# Reading an arginine-rich surface: an antibody against a DNA-binding protein

The target is a DNA-binding protein from Pseudonocardiaceae, and the sequence used here may be only one domain of it. The binder is an antibody Fv, a heavy-chain variable domain paired with a light-chain one. Residues are numbered sequentially along each chain as shown, not by an antibody numbering scheme.

Target sequence: MEHLVGAAEIGQMLRVGRQRVQQLVSREDFPAPEATLAMGKVWRTEVIRRWVIEHGREVYEDDEARSPGEAESGPGDH

Starting binder, heavy and light chains: VH: QVQLVQSGAEVKKPGASVKLSCKASGYTLTLALIHWVRQAPGQSLEWLGWISIDEGVTQYSQKFQDRVTITRDTSARTSYMELSSLRSGDTAVYFCARLNVRDLSPDNNYWGKGTLVTVSS VL: DIQMTQSPDSLAVSLGERATINCKSSQSVEYDDDGDNEYAWYQQKPGQPPKVLIYWGDNLASGVPDRFSASGSGTDFTLTISSLQAADVAVYYCHQKYGGIVTFGQGTKVEIK

A model of the two together, with the target as the first chain:
Amino acid sequence: MEHLVGAAEIGQMLRVGRQRVQQLVSREDFPAPEATLAMGKVWRTEVIRRWVIEHGREVYEDDEARSPGEAESGPGDH
Amino acid sequence: QVQLVQSGAEVKKPGASVKLSCKASGYTLTLALIHWVRQAPGQSLEWLGWISIDEGVTQYSQKFQDRVTITRDTSARTSYMELSSLRSGDTAVYFCARLNVRDLSPDNNYWGKGTLVTVSS
Amino acid sequence: DIQMTQSPDSLAVSLGERATINCKSSQSVEYDDDGDNEYAWYQQKPGQPPKVLIYWGDNLASGVPDRFSASGSGTDFTLTISSLQAADVAVYYCHQKYGGIVTFGQGTKVEIK
């Protein structure tokens, strides 16, 4: 599985929008990025997961039961 | 269907400890936070703490932090709550619950049936 | 820790009449840091565990009739049952999560007058 996440993946993990992710990543206690790439900042997944859990939030997996699969329409995508 | 299955009723003497279990059955995620909440007869709900099943991270109510220990067995999908130094005021029904109130879909806010703990001399 | 105080402690309302339950929190809910401050309303019937009615502001949980509504800002929150039915006899709890800490109000018992 992925060892790195960007802002979009953090939004999926928390089920929040991009603007809200920008607010979260700007907090003083938010983990420092692992690296900054041309496409943006990246963090280690386990670092973000732990930070999220320590703040009393649930982490959401890739969603076979939620609706973010609108880019694909095949019945076998589950 | 997702359920939280709790252990059976307990009768204890003051000064003893009790350890209750809460098993997630069905298609429950290992990433959930399991909360423990108690309710004395005729009284309000009291939150005791939560544990993350996958990471084992805990947070406790300030009122109970000296006497409550919440643990888990990830492979068994089970959380345990131990309350020590029991006194008569600890007589209550003890619930485990998922208390996600940000996004209710699916199966992320539900309660076990509760376990009655009676503390008497 | 956050303190949540409900009023009234008990409420008797005639069938079809409006029931209003208030909850006051020591921590403002207008501070909506999407991971740190959440609130909800629960219903508990005798012999049953609580059930969520209202989540994340004023959203109705699945299967909850639209006679239930919630409103509020800052420290003051209200649950309203616009036309009380027999099935609504229960105890109602407000709930807040802030910084991972969960607090419940003391409960409001709703009965038919």
């Amino acid at each position: 599985m992925e060892h790195l996440v960007g802002a979009a993946e953090i939004g999926q993990m928390l089920r929040v929008g991009r603007q809200r992710v920008q607010q979260l990543v700007s907090r003083e206690d938010f983990p420092a990025p692992e690296a900054t790439l041309a496409m943006g900042k990246v963090w280690r997944t386990e670092v973000i997961r732990r930070w999220v859990i320590e703040h009393g939030r649930e982490v959401y997996e890739d969603d076979e039961a939620r609706s973010p699969g609108e880019a694909e329409s095949g019945p076998g995508d589950h | 269907q997702v359920q939280l299955v709790q252990s059976g009723a307990e009768v204890k003497k003051p000064g003893a400890s009790v350890k209750l279990s809460c098993k997630a059955s069905g298609y429950t995620l290992t990433l959930a936070l399991i909360h423990w909440v108690r309710q004395a007869p005729g009284q309000s709900l009291e939150w005791l703490g939560w544990i993350s099943i996958d990471e084992g991270v805990t947070q406790y109510s300030q009122k109970f932090q000296d006497r409550v220990t919440i643990t888990r067995d990830t492979s068994a999908r089970t959380s345990y709550m131990e309350l020590s130094s029991l006194r008569s005021g600890d007589t209550a029904v003890y619930f485990c619950a998922r208390l996600n109130v940000r996004d209710l879909s699916p199966d992320n806010n539900y309660w076990g049936k509760g376990t009655l703990v009676t503390v008497s001399s | 820790d956050i303190q949540m105080t409900q009023s009234p402690d008990s409420l008797a309302v005639s069938l079809g009449e409006r029931a209003t339950i208030n909850c006051k929190s020591s921590q403002s809910v207008e501070y909506d840091d999407d991971g740190d401050n959440e609130y909800a309303w629960y219903q508990q019937k005798p012999g049953q565990p609580p059930k969520v009615l209202i989540y994340w502001g004023d959203n109705l949980a699945s299967g909850v009739p639209d006679r239930f509504s919630a409103s509020g800002s800052g420290t003051d929150f209200t649950l309203t049952i616009s036309s009380l039915q027999a099935a609504d006899v229960a105890v109602y709890y407000c709930h807040q999560k802030y910084g991972g800490i969960v607090t419940f109000g003391q409960g409001t018992k709703v009965e038919i007058k």

The site on the target mixes helix and loop. Arg15, Arg20, Arg27, Arg49 and Arg57 make it strongly basic, but Glu54, Glu58 and Glu61 add acidic spots, and Ile53 and Tyr60 offer something less polar. In the starting model, heavy-chain Glu55 formed a salt bridge with target Arg49, heavy-chain Arg98 paired with target Glu58, and light-chain Asp33 and Asp36 faced target Arg20 and Arg27.

Everything below, structures and outcomes alike, is a prediction model's opinion of the interface and not a laboratory measurement. Each mutant was compared with the reference, meaning the best design up to that point.

## Heavy-chain Ser105Asp

What Ser105Asp did to predicted binding, relative to the reference, was essentially nothing. Residue 105 sits in CDR-H3, where the serine only skirted target Arg15. The aspartate formed a salt bridge with that arginine, but neighboring heavy-chain Asp103 lost its own. One acid probably just stood in for another. The reference stayed as it was.

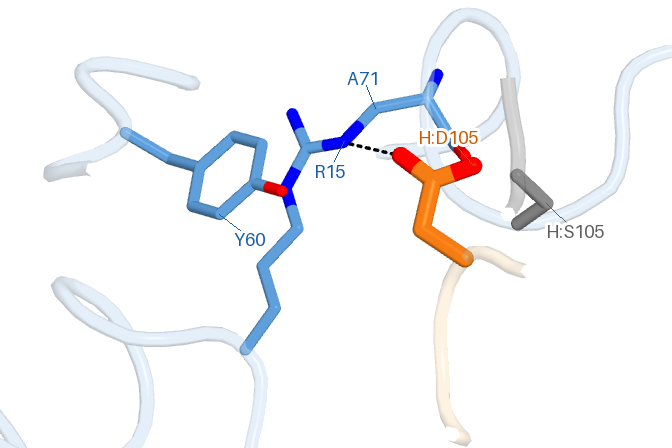
Heavy-chain Ser105Asp, with the old side chain gray, the new one orange, and target Arg15, Tyr60 and Ala71 blue. Here and below, any dashes link polar atoms that lie close in one sampled model; the discussion ignores those that don't recur across predictions.

## Heavy-chain Ala32Ile with light-chain Asp34Ser

Introduced together into the reference, Ala32Ile and Asp34Ser were predicted to produce no net change in binding. In CDR-H1, both alanine and isoleucine stayed at the edge of target Glu58. In CDR-L1, Asp34 had made a backbone hydrogen bond to target Arg57, while Ser34 merely neared Arg20 and Gln23. The whole pose shifted, so the contacts do not show what each substitution contributed. Neither was kept.

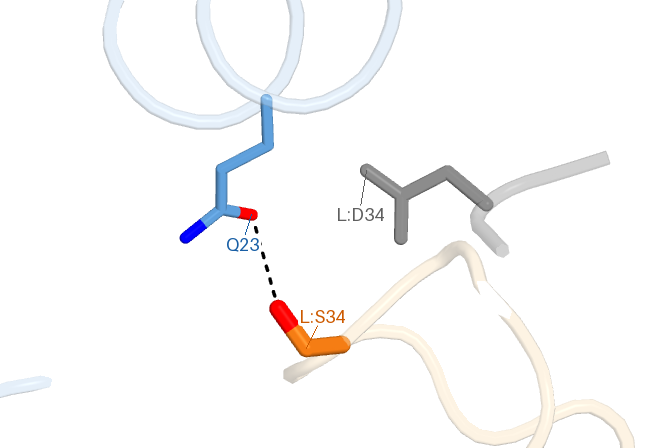
Light-chain Asp34Ser, shown near target Gln23.

## Light-chain Asp34Asn

Variant Asp34Asn behaved, in the predictions, as a binder equivalent to the reference. The aspartate's backbone hydrogen bond to target Arg57 became a backbone hydrogen bond to target Arg27. Because the backbone made this contact in both cases, the side chain's charge may have mattered little here. The reference was again unchanged.

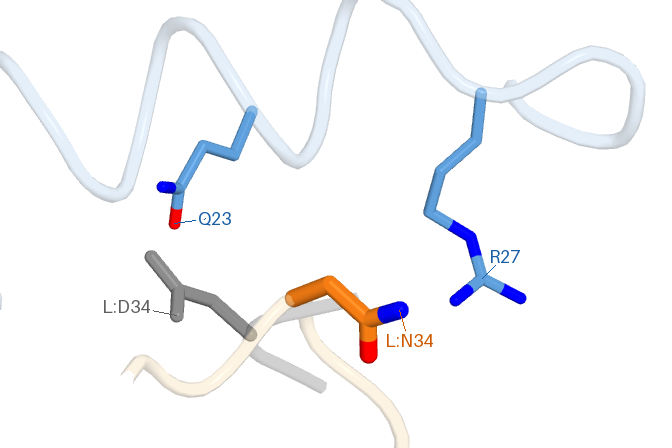
Light-chain Asp34Asn, shown with target Gln23 and Arg27.

## Heavy-chain Arg98Pro with light-chain Gly35Thr

Following Arg98Pro and Gly35Thr, the modelled complex showed impaired binding. Arg98, in CDR-H3, had formed a salt bridge with target Glu58, and proline carries no charge to replace it. Gly35, in CDR-L1, had sat close to target Arg20 and Arg57. The model could not place this mutant reliably, so its new contacts explain nothing, and the two substitutions cannot be separated. Both were dropped.

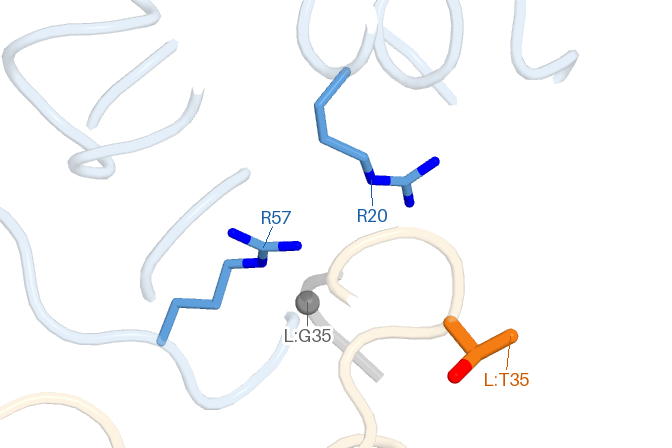
Light-chain Gly35Thr, shown with target Arg20 and Arg57.

## Heavy-chain Leu31Ser

With Leu31Ser introduced, the predicted verdict for binding was improvement. In CDR-H1, the leucine had rested against target Glu61, while the serine formed a hydrogen bond to target Arg49. Nearby, heavy-chain Glu55 gained contact with target Ile53 as heavy-chain Leu33 lost it. A small polar side chain probably suits these charged neighbors better than a greasy one. Ser31 joined the reference.

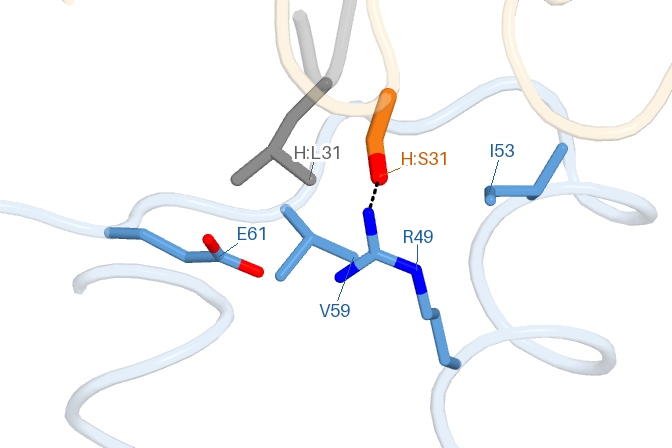
Heavy-chain Leu31Ser, shown with target Arg49, Ile53, Val59 and Glu61.

## Heavy-chain Ser52Gly with light-chain Asp36His

What Ser52Gly and Asp36His together did to predicted binding, relative to the reference, was reduce it. Residue 52, in CDR-H2, stayed on the fringe of target Ile53 either way. In CDR-L1, Asp36 had formed salt bridges with target Arg27 and Arg57, whereas His36 only leaned against Arg57. Losing a negative charge between two arginines is a likely cause, though this pairing could not prove it. The reference stood.

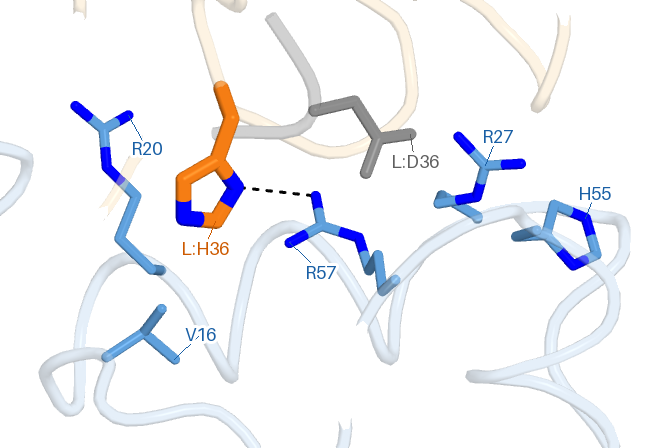
Light-chain Asp36His, shown with target Val16, Arg20, Arg27, His55 and Arg57.

## Heavy-chain Ser105Glu

Introduced into the reference, Ser105Glu was predicted to produce a gain in binding to the target. The serine had touched little beyond the edge of target Arg66, and the glutamate settled against target Arg15. The pose also shifted: heavy-chain Asp54 gained a salt bridge with target Arg49, and heavy-chain Arg98 and Asn100 pressed against target Glu58. An acid beside a basic residue is a reasonable explanation, although aspartate at this position had brought no gain in the earlier reference. Glu105 was carried forward.

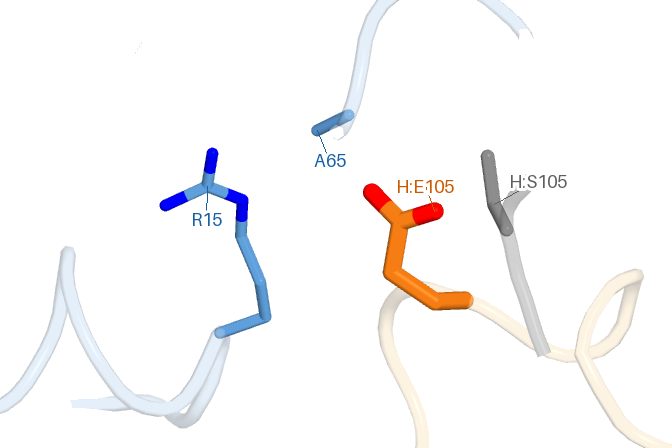
Heavy-chain Ser105Glu, shown with target Arg15 and Ala65.

## Light-chain Asp36Gln

Variant Asp36Gln behaved as a compromised binder in the predictions. Asp36 had packed against target Arg27 and formed a salt bridge with target Arg57, but Gln36 only hovered near both. The pose moved, and light-chain Asp34 gave up its salt bridge with Arg27. Glutamine is polar but uncharged, so the missing negative charge is the likeliest reason. This substitution was tested alone, which strengthens the case for an acid here. Asp36 remained.

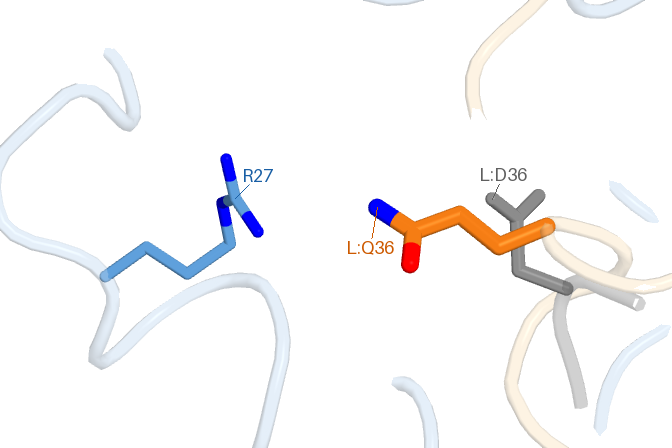
Light-chain Asp36Gln, shown with target Arg27.

## Heavy-chain Ala32Leu with heavy-chain Arg102Trp

Following Ala32Leu and Arg102Trp, the modelled complex showed improved binding. Leu32, in CDR-H1, stayed near target Glu58 without a firm contact, much as the alanine had. In CDR-H3, Arg102 had only approached target Val16, whereas Trp102 packed against Val16 and target Arg57. Heavy-chain Thr30 gained hydrogen bonds to target Arg49, while heavy-chain Asp54 lost its salt bridge there. The broad aromatic surface may have helped, but the two substitutions arrived together. Both entered the reference.

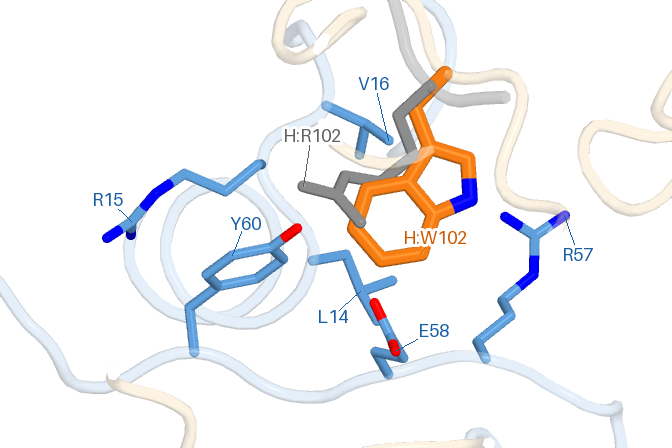
Heavy-chain Arg102Trp, shown with target Leu14, Arg15, Val16, Arg57, Glu58 and Tyr60.

## Heavy-chain Leu29Tyr with heavy-chain Asp103Leu

With Leu29Tyr and Asp103Leu introduced, the predicted verdict for binding was no change. In CDR-H1, Leu29 had packed against target Glu58 and Tyr60, while Tyr29 paired backbone to backbone with target Glu61. In CDR-H3, Asp103 gave up a salt bridge with target Arg20, and Leu103 packed against Tyr60 instead. Heavy-chain Thr30 exchanged its bonds to target Arg49 for contacts with Glu58 and Tyr60. These gains and losses may have offset one another. Neither substitution was kept.

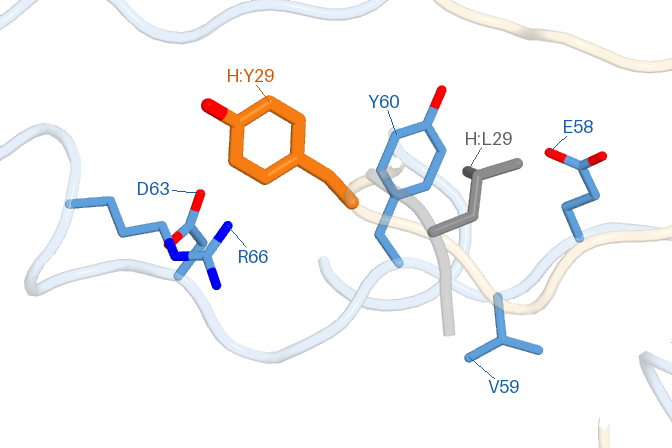
Heavy-chain Leu29Tyr, made alongside Asp103Leu, shown with target Glu58, Val59, Tyr60, Asp63 and Arg66.

## Heavy-chain Leu29Tyr with light-chain Gly100Ser

What Leu29Tyr and Gly100Ser together did to predicted binding, relative to the reference, was improve it. Tyr29 again paired its backbone with target Glu61, and Thr30 again moved to Glu58 and Tyr60. In CDR-L3, Gly100 had lain near target His55 and Gly56, and Ser100 packed against His55. The serine's added side chain may have helped, or Tyr29 may have done better with Asp103 intact. No mutant separates those readings. Both substitutions were carried forward.

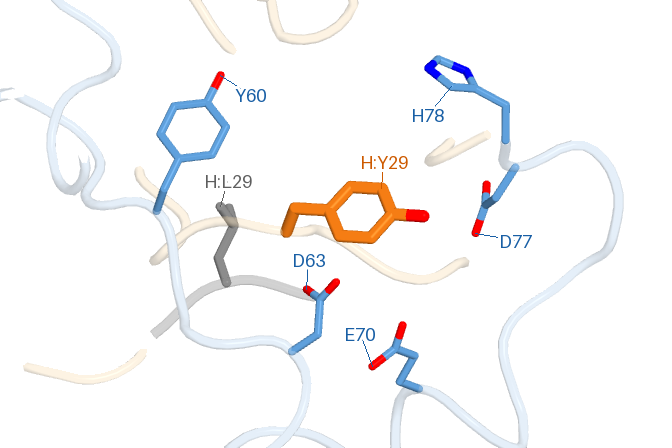
Heavy-chain Leu29Tyr, made alongside Gly100Ser, shown with target Tyr60, Asp63, Glu70, Asp77 and His78.

## Heavy-chain Leu104Ser with light-chain Asn37Asp

Introduced together into the reference, Leu104Ser and Asn37Asp were predicted to produce a loss in binding to the target. In CDR-H3, Leu104 had paired backbone to backbone with target Arg15, and Ser104 lost that pairing. In CDR-L1, Asp37 gained a salt bridge with target Arg20, but light-chain Asp36 lost its hydrogen bond to target His55 and its packing on Arg27. The new charge pair apparently did not cover the losses. The reference was retained.

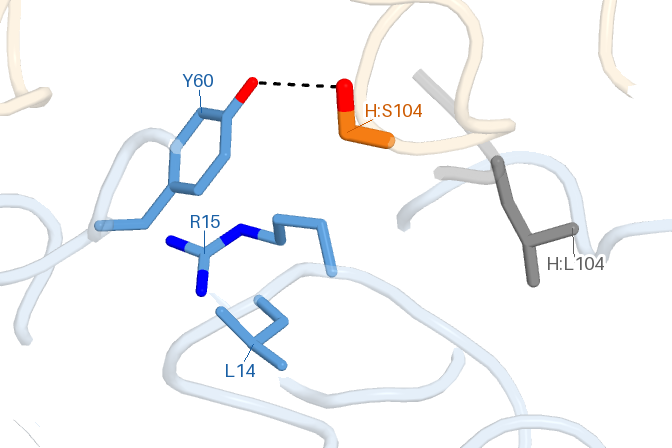
Heavy-chain Leu104Ser, shown with target Leu14, Arg15 and Tyr60.

## Light-chain Asp32Asn with light-chain Glu38Asp

The variant carrying Asp32Asn and Glu38Asp behaved as a compromised binder in the predictions. Both positions lie in CDR-L1. Asp32 had no steady target contact, and Asn32 merely approached Ser26 and Arg27. Glu38 had bridged target Arg20 and Arg57, while Asp38 bridged Arg20 and Arg27, and light-chain Asp34 lost its own salt bridge with Arg27. Aspartate keeps the charge but is shorter, which may have cost the contact with Arg57. Neither change was adopted.

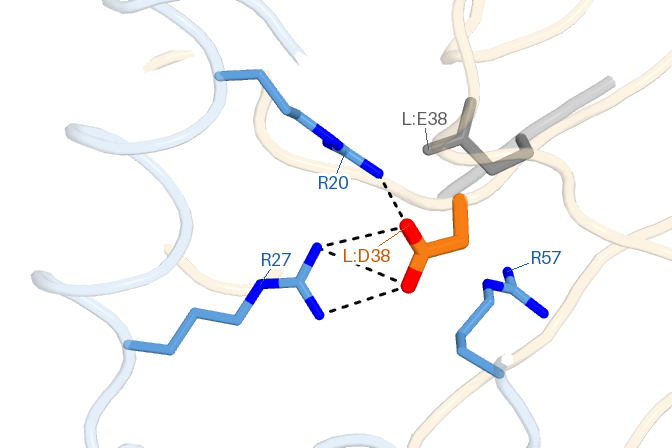
Light-chain Glu38Asp, shown with target Arg20, Arg27 and Arg57.

## Heavy-chain Asn100Tyr

Following Asn100Tyr, the modelled complex showed severely impaired binding. In CDR-H3, Asn100 had hydrogen-bonded to target Glu58 and packed against it, but Tyr100 only came near target Gly56. Heavy-chain Asp103 lost contacts with target Arg15 and Tyr60, and light-chain Glu38 lost its salt bridge with Arg20. The much bulkier tyrosine probably could not fit where the compact asparagine had. Asn100 stayed.

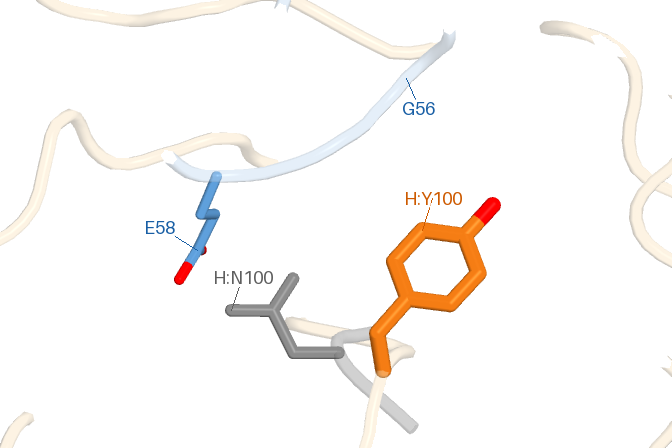
Heavy-chain Asn100Tyr, shown with target Gly56 and Glu58.

## Heavy-chain Leu32Ala

With Leu32Ala introduced, the predicted verdict for binding was impairment. Neither side chain did more than approach target Glu58, so direct contact does not explain the result. The neighbors did change: heavy-chain Tyr29 lost its backbone pairing with target Glu61, and Thr30 lost its contacts with Glu58. Leucine's greater size may help support this loop. Leu32 was kept.

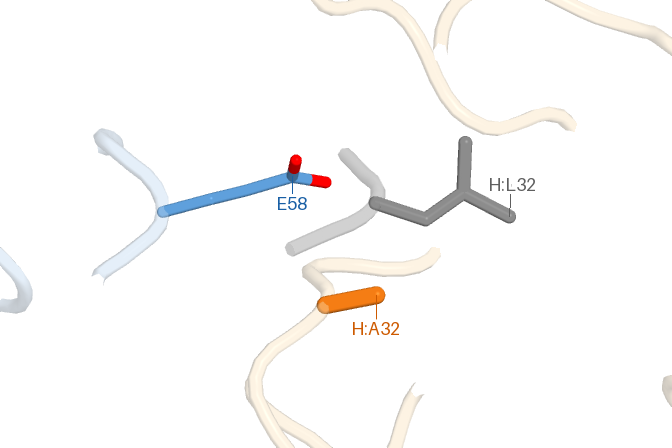
Heavy-chain Leu32Ala, shown with target Glu58.

## Heavy-chain Val57Ile with heavy-chain Glu105Ser

What Val57Ile and Glu105Ser together did to predicted binding, relative to the reference, was reduce it. In CDR-H2, Ile57 kept the valine's packing on target Ile53 and Glu54 and added Arg50. In CDR-H3, Glu105 had packed against target Arg15 and Tyr60, but Ser105 only brushed Tyr60. Losing the acid beside Arg15 is the likelier cause, though the pair was never split. The reference was unchanged.

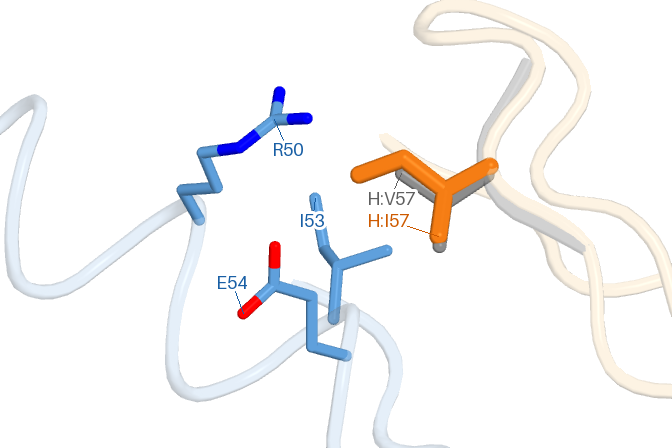
Heavy-chain Val57Ile, shown with target Arg50, Ile53 and Glu54.

## The best design

The best design was the mutant that introduced Tyr29 and light-chain Ser100. It also carried heavy-chain Ser31, Leu32, Trp102 and Glu105, and its predicted binding was far better than the starting design's.

Final binder, heavy and light chains: VH: QVQLVQSGAEVKKPGASVKLSCKASGYTYTSLLIHWVRQAPGQSLEWLGWISIDEGVTQYSQKFQDRVTITRDTSARTSYMELSSLRSGDTAVYFCARLNVWDLEPDNNYWGKGTLVTVSS VL: DIQMTQSPDSLAVSLGERATINCKSSQSVEYDDDGDNEYAWYQQKPGQPPKVLIYWGDNLASGVPDRFSASGSGTDFTLTISSLQAADVAVYYCHQKYGSIVTFGQGTKVEIK

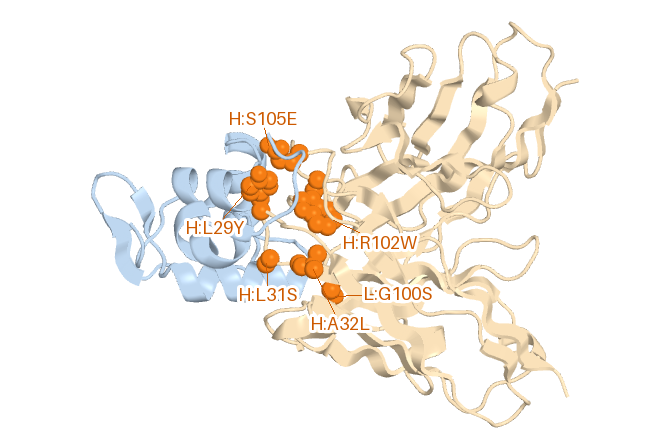
The whole final complex, with the target pale blue, the binder pale orange, and side chains that differ from the start as orange spheres.

## What this target wants from a binder

The predictions favor acids facing the target's arginines. Light-chain position 36 is the clearest case: aspartate engages Arg27 and Arg57, and both neutral glutamine and histidine came with losses, the latter alongside another change. Glutamate looks preferable to aspartate at light-chain 38, though that test was also paired. At heavy-chain 105, glutamate beside Arg15 is favored. Extra acids are no guarantee, as light-chain Asp37 showed.

Target Glu58 calls for different partners. Compact, polar Asn100 in the heavy chain suits it, and tyrosine there is the substitution to avoid most firmly. Heavy-chain Arg98 offers a matching positive charge, but its importance was tested only in a paired change with no reliable pose.

In CDR-H1, the predictions favor small, polar serine at 31 and leucine over alanine at 32. Tryptophan at heavy-chain 102, tyrosine at 29 and serine at light-chain 100 all belong to the best design, but their separate contributions remain unresolved. Light-chain 34 tolerated neutral residues early on, yet its aspartate later bridged Arg27, so that tolerance may not carry over to the final design.